The target is a DUF1871 family protein from Clostridiaceae, possibly a single domain of it.

Target sequence: MREILDFNTVKKHIDEWDPIDLLAFCPNDEYDGESRMIVDSFHKENDLGKLIYNIFRESFGESTFRKSLEECNQVAQKIMKSIKDLKYKIR

Starting nanobody (VHH), numbered sequentially along the chain: DVQLVESGGGLVQPGGSLRLSCAASESISGIAILAWYRQGPGEQRELVAVIFKYGTAYYADSVKGRFTISRDNAKNMVYLLMSNLRPEDTAVYYCNRYNAEPWGQGTQVTVSS

Predicted structure:
């Protein structure tokens, strides 16, 4: 098993969230580094919401990234729902 | 809590150049995104340029190719080099962390013949 999370799914949710309002000004791939780190670092024993929170705080610092852990948990739930829905898709 | 003080504004002719400086009261090496904004007469403050911690920079379309943002983490300075200035660039220019408050006094740039 190489990736538990689909990168395009993670990217979709992270970009829609746009937690520091970058994508109106910066290129649409500006969060791709963070989305890749989320995918590469996630495994079944981690908490995805906390992983998102820690990655964004490390990338942008506390003064720039101001979303709460609770908001990151909500984004994580959306990502996991989308991943689950992909796995149950009927051909 | 970090204070950023702008300087280097002045009166320049169209086509001229000017370098704005921004001095920080504390280390900027850990600040992910620093920015220059401007506010023209009767207008809202608009984002002009951003620079990321490791040097990647982005610009408003109106200034691309004419303005260059830079940061000197060792000196705790942010700069805006403005070239080929136009009357439309007339504004008070502000330096700040991206999407942060409070704002400094700014530095006035006036482009007029």
């Amino acid at each position: 098993m190489r990736e538990i999370l689909d990168f395009n799914t993670v990217k979709k949710h992270i970009d829609e969230w746009d937690p520091i309002d970058l994508l109106a000004f910066c290129p649409n791939d500006e969060y791709d580094g963070e989305s890749r780190m989320i995918v590469d670092s996630f495994h079944k024993e981690n908490d995805l919401g906390k992983l998102i929170y820690n990655i964004f705080r490390e990338s942008f610092g506390e003064s720039t990234f101001r979303k709460s852990l609770e908001e990151c948990n909500q984004v994580a739930q959306k990502i996991m729902k989308s991943i689950k829905d992909l796995k149950y898709k009927i051909r | 809590d970090v204070q950023l003080v702008e300087s280097g504004g002045g009166l320049v002719q169209p086509g001229g150049s000017l370098r704005l400086s921004c001095a920080a009261s504390e280390s900027i090496s850990g600040i992910a995104i620093l920015a220059w904004y401007r506010q023209g007469p009767g207008e809202q403050r608009e984002l002009v340029a951003v620079i990321f911690k490791y040097g990647t920079a982005y610009y408003a379309d109106s200034v691309k190719g004419r303005f260059t943002i830079s940061r000197d983490n060792a000196k705790n300075m942010v700069y805006l080099l403005m070239s080929n200035l136009r009357p439309e660039d007339t504004a008070v220019y502000y330096c700040n962390r991206y999407n942060a408050e409070p704002w400094g006094q700014g530095t006035q740039v006036t482009v007029s013949s």

All structures and binding effects described here were computed, not measured.

## Design 1: V50Y

Binder V50, in CDR2, lay against F25 in a target loop. Introducing V50Y sharply lowered the predicted affinity relative to the starting design. No reliable pose emerged, perhaps because tyrosine was too large for a space that F25 shared with binder framework residues L47 and A60.

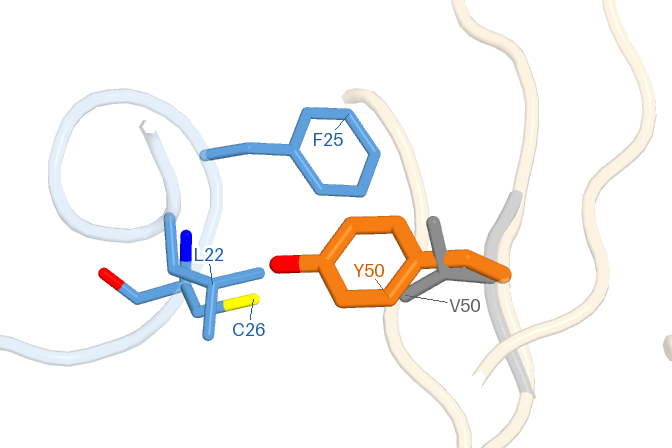
V50Y overlaid on the earlier pose near target L22, F25 and C26, with the old side chain gray, the new one orange and target residues blue. Throughout, dashed lines are the polar contacts of just the one model drawn; some don't hold up in repeat predictions, and the text doesn't count them.

## Design 2: Y58K/N99S

Binder Y58, in CDR2, touched target F25, C26, P27 and E30 and hydrogen-bonded to E30, while the backbone of N99, in CDR3, bonded to target R66. With Y58K/N99S in place, predicted binding was much weaker than for the working design, still the starting sequence. The complex could not be modeled with confidence. Losing the broad aromatic face was a plausible cause, but this design did not separate the mutations.

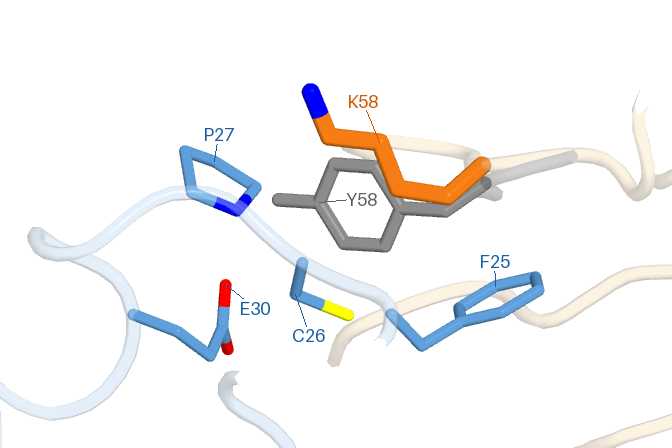
Y58K beside target F25, C26, P27 and E30.

## Design 3: A32V/I33V

In the binder's CDR1, A32 rested on the target's helical F60, and I33 contacted both F60 and L22. The A32V/I33V change badly hurt predicted binding, leaving no dependable pose. Both residues stayed hydrophobic, so shape probably mattered: added branching at 32, shorter reach at 33, or both.

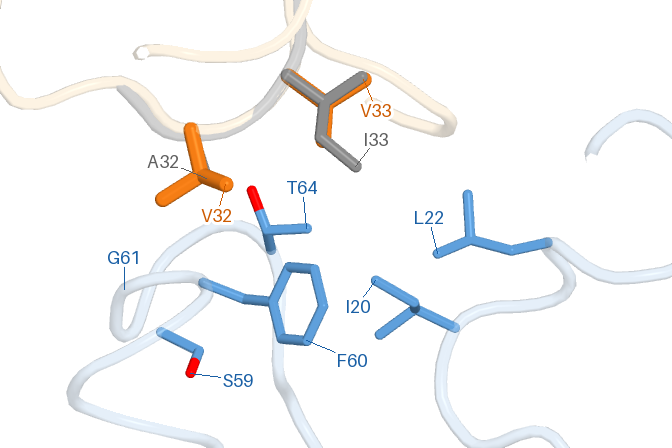
A32V/I33V overlaid on the earlier pose near target I20, L22, S59, F60, G61 and T64.

## Design 4: G30S

Binder G30, in CDR1, had no consistent contact with the target. Predicted binding after G30S remained comparable. Serine also stayed clear of the target, which likely explained the tolerance, and the mutation was not kept.

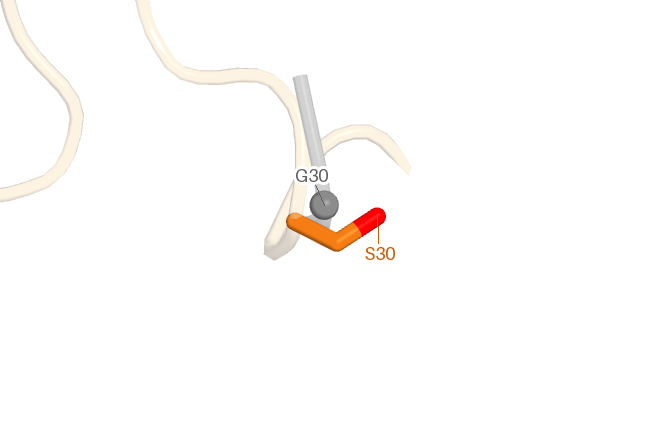
G30S, with no target residue close enough to show.

## Design 5: I33F/K53H

Binder I33 bridged target L22 and F60, whereas K53, in CDR2, made no lasting contact. I33F/K53H was modeled and appeared to impair binding severely. No convincing pose was found. A rigid ring may have fitted poorly between L22 and F60, although K53H could also have contributed.

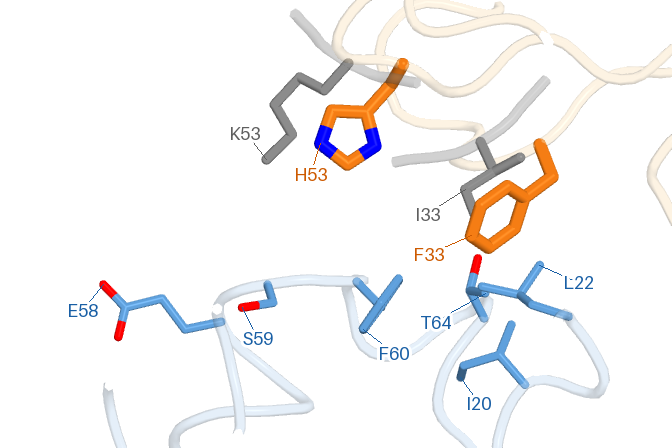
I33F/K53H near target I20, L22, E58, S59, F60 and T64.

## Design 6: F52Y

Binder F52, in CDR2, met target loop residues L22 and C26 and the helical E30. Introducing F52Y greatly reduced the predicted affinity, and the binder's placement became uncertain. Tyrosine adds only a hydroxyl, which suggested that the site lacked either room or a suitable partner for a polar tip.

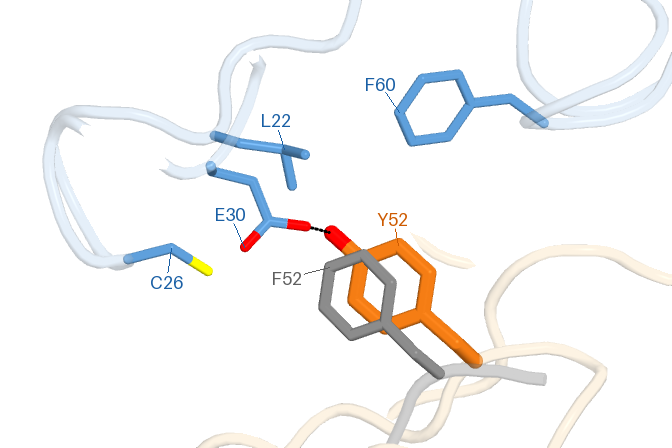
F52Y beside target L22, C26, E30 and F60.

## Design 7: Y58P

Binder Y58 covered the target's F25 to P27 stretch and reached E30. With Y58P in place, computed binding was far weaker than for the working design, with no trustworthy pose. Proline removed the aromatic surface and hydroxyl, and may also have distorted the binder's strand.

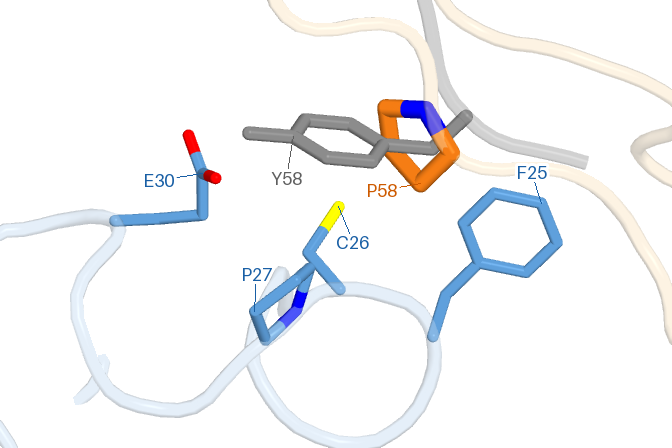
Y58P beside target F25, C26, P27 and E30.

## Design 8: Y58K

This design mutated only binder Y58, the partner of target F25, C26, P27 and E30. The Y58K change strongly hurt predicted binding and again gave no reliable pose. It was therefore sufficient for a loss like that of design 2, leaving the effect of N99S unknown. Lysine could in principle pair with E30, but apparently could not replace a flat ring against the nonpolar loop.

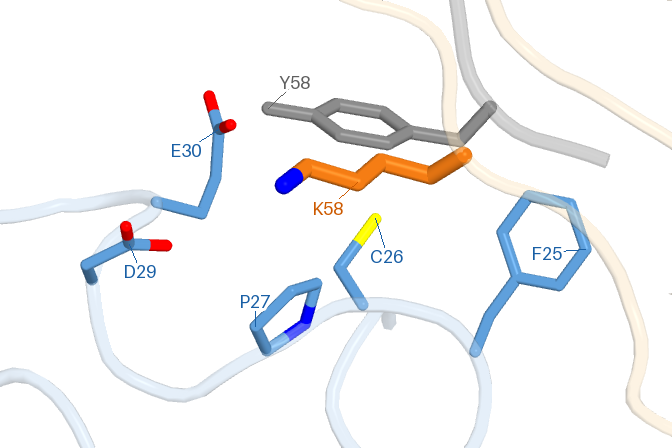
Y58K beside target F25, C26, P27, D29 and E30.

## Design 9: I33H

Binder I33 sat against the hydrophobic target pair L22 and F60. Predicted binding after I33H deteriorated greatly, and no pose was well supported. A polar ring was likely a poor match for these neighbors. The valine and phenylalanine designs also pointed to a need for isoleucine's size and shape, though each carried a second mutation.

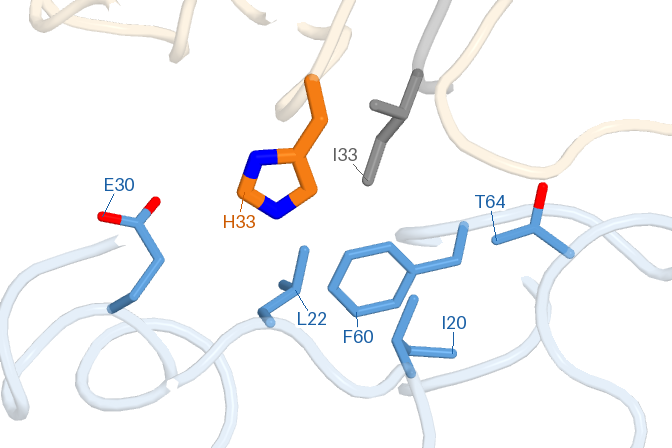
I33H near target I20, L22, E30, F60 and T64.

## Design 10: Y54D

Binder Y54, in CDR2, had no steady partner on the target. In the model, Y54D appeared to enhance binding, and this became the working design. Aspartate made no steady contact either, and binder Y58 lost its packing against target E30 while keeping the hydrogen bond. The contacts did not explain the gain, although an indirect effect on CDR2 conformation was possible.

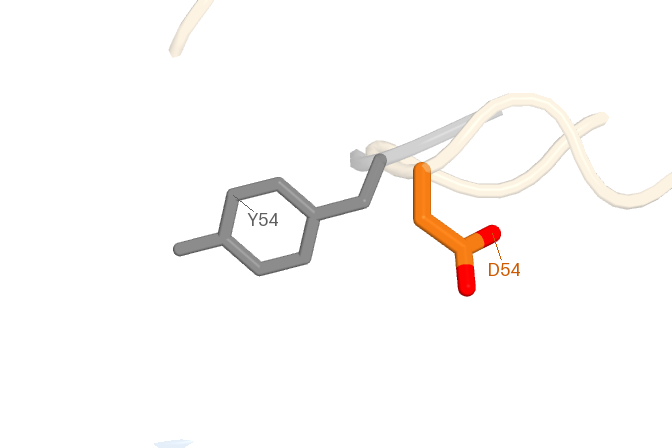
Y54D, with no target residue near enough to draw.

## Design 11: F52Y

In the working design carrying Y54D, binder F52 still touched target L22, C26 and E30. Introducing F52Y here lowered the predicted affinity steeply. The pose was unresolved, as in design 6, strengthening the inference that this site disfavored the extra hydroxyl.

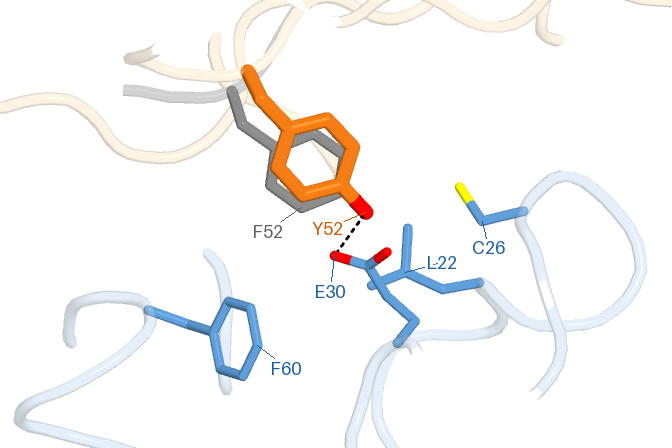
F52Y near target L22, C26, E30 and F60.

## Design 12: A32F

Binder A32 offered only a methyl group to target F60. With A32F in place, predicted binding was weaker than for the working design. Phenylalanine spread over target S59, F60 and G61, binder Y98 gained contact with target D21, and binder N99 bonded to the target's I20 backbone. These additions did not account for the decline; the bulky ring may have forced a less favorable fit.

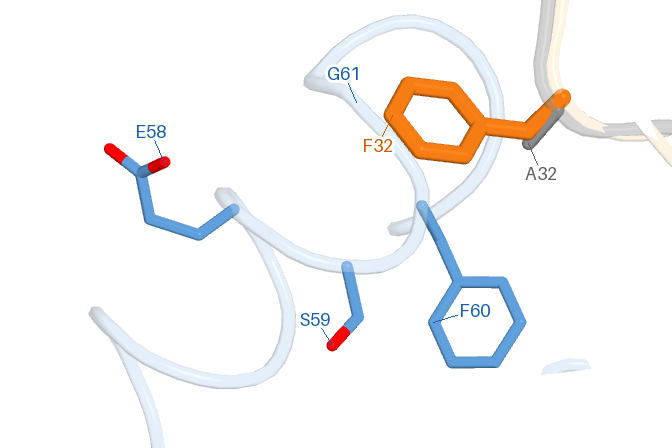
A32F beside target E58, S59, F60 and G61.

## Design 13: Y98L

Binder Y98, in CDR3, lay along target I20 and L22 and hydrogen-bonded to the D21 backbone. The Y98L change hurt predicted binding. Leucine kept both hydrophobic contacts but lost the bond to D21. Binder R97 now leaned on target S63, and binder N99 bonded to the target's I20 backbone, but these evidently did not compensate. Tyrosine's value probably lay in combining a nonpolar ring with a hydroxyl.

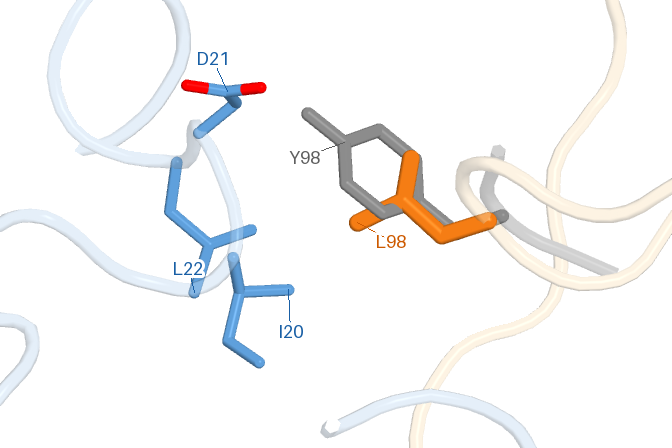
Y98L beside target I20, D21 and L22.

## Design 14: F52R/Y98L

Binder F52 contacted target L22, C26 and E30, while Y98 engaged target I20, D21 and L22. Predicted binding after F52R/Y98L deteriorated drastically, and no credible pose remained. Y98L alone had cost less, so F52R probably added to the damage. Even with E30 nearby, a charged side chain seemed unsuited to this partly nonpolar site.

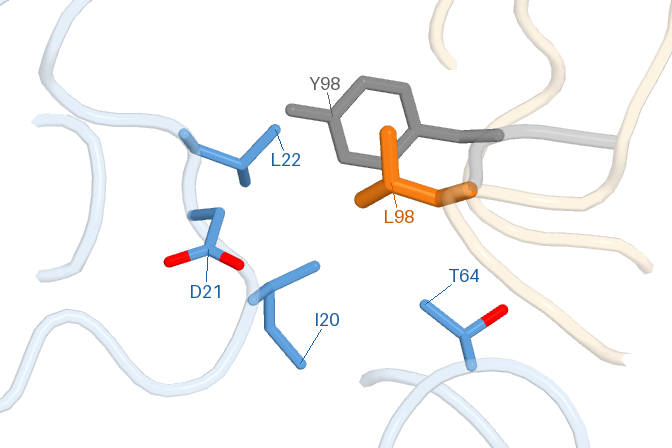
Y98L near target I20, D21, L22 and T64.

## Design 15: A32P/R97Q

Binder A32 touched target F60, and R97, in CDR3, only grazed target S63. The modeled A32P/R97Q pair appeared to enhance binding and joined Y54D in the working design.

Proline kept the F60 contact, and glutamine brushed target S63 and T64. The binder's Y98 backbone bonded to T64, N99 bonded to the T64 backbone, and A100 settled against S63, while binder Y58 lost its hydrogen bond to target E30. Proline may have stiffened CDR1, or the smaller, neutral glutamine may have let CDR3 approach more closely. Neither mutation was tested alone.

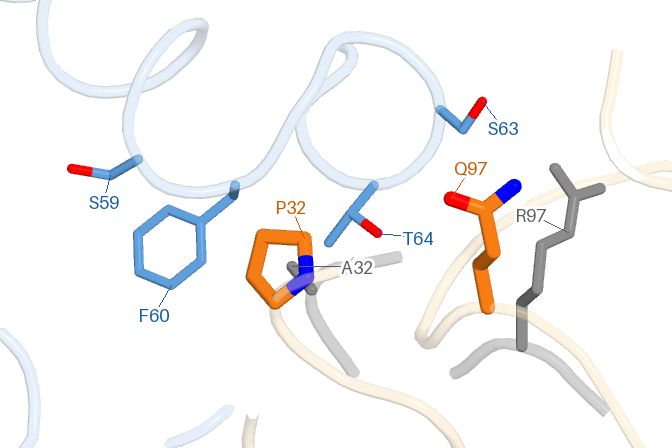
A32P/R97Q beside target S59, F60, S63 and T64.

## Design 16: Y98N

Binder Y98 now lay against target I20 and L22, hydrogen-bonded to the I20 and D21 backbones, and bonded to T64 through its own backbone. Introducing Y98N cut the predicted affinity sharply, with no reliable pose. Asparagine can form hydrogen bonds, but probably lacked both the reach and the hydrophobic surface needed here.

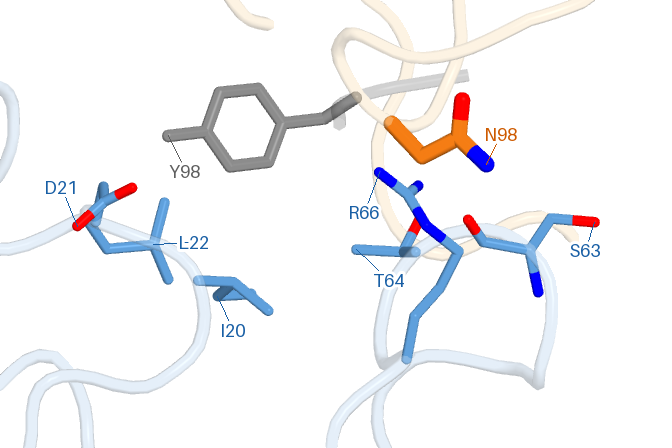
Y98N overlaid on the earlier pose near target I20, D21, L22, S63, T64 and R66.

## Design 17: Q97R/Y98L

Binder Q97 lightly touched target S63 and T64, and Y98 linked the target's I20 to L22 loop with T64. With Q97R/Y98L in place, predicted binding was much weaker than for the working design.

Arginine only skimmed S63. Leucine contacted I20, L22 and T64 and retained the backbone bond to T64, but lost tyrosine's bonds to I20 and D21. Binder N99 gave up its bonds to target T64 and R66 and gained one to the I20 backbone. Disruption of this CDR3 network was the likely cause, though each mutation's share was unclear.

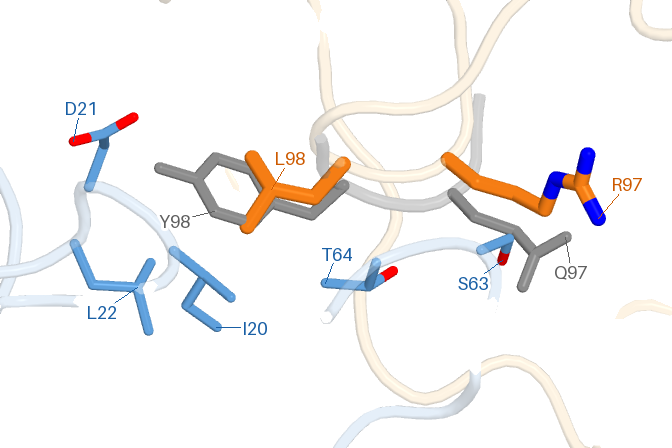
Q97R/Y98L near target I20, D21, L22, S63 and T64.

## What the target wants

The best overall was design 15, carrying A32P/Y54D/R97Q. Its predicted binding was far better than the starting design's, with moderate confidence in the modeled interface.

Final sequence: DVQLVESGGGLVQPGGSLRLSCAASESISGIPILAWYRQGPGEQRELVAVIFKDGTAYYADSVKGRFTISRDNAKNMVYLLMSNLRPEDTAVYYCNQYNAEPWGQGTQVTVSS

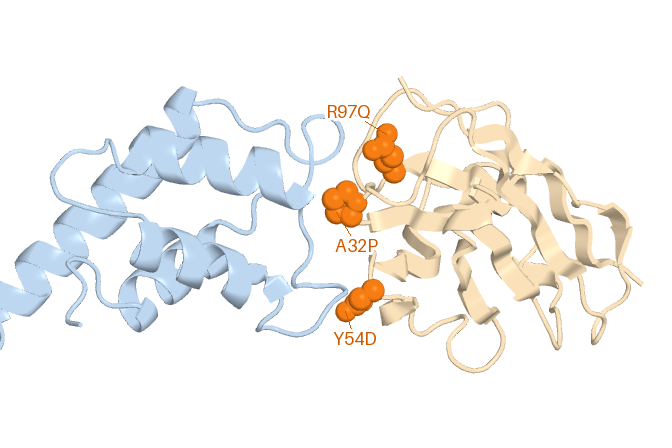
The final complex, with the target pale blue, the binder pale orange and side chains differing from the start as orange spheres.

The predictions favored close-fitting hydrophobic side chains around target L22, F25 and F60. On the binder, that meant compact proline or alanine at 32 against F60, isoleucine at 33 between L22 and F60, and valine at 50 beside F25, supported by the untested L47 and A60. Phenylalanine was preferred at 52, against C26 and E30, and tyrosine at 58, across F25 to P27, even though its bond to E30 proved dispensable.

In CDR3, the models favored tyrosine at 98, to cover target I20 and L22 while bonding to that loop's backbone. Binder N99 and A100 completed the interface with target S63, T64 and R66. Aspartate at 54 helped for unclear reasons, and glutamine at 97 was supported only together with P32.

The predictions argued against large rings at 32 or 50, polar or charged replacements at 33 and 52, and removing the tyrosine at 58 or 98. Gains came from mutating lightly engaged or noncontacting positions while leaving the hydrophobic and aromatic anchors intact.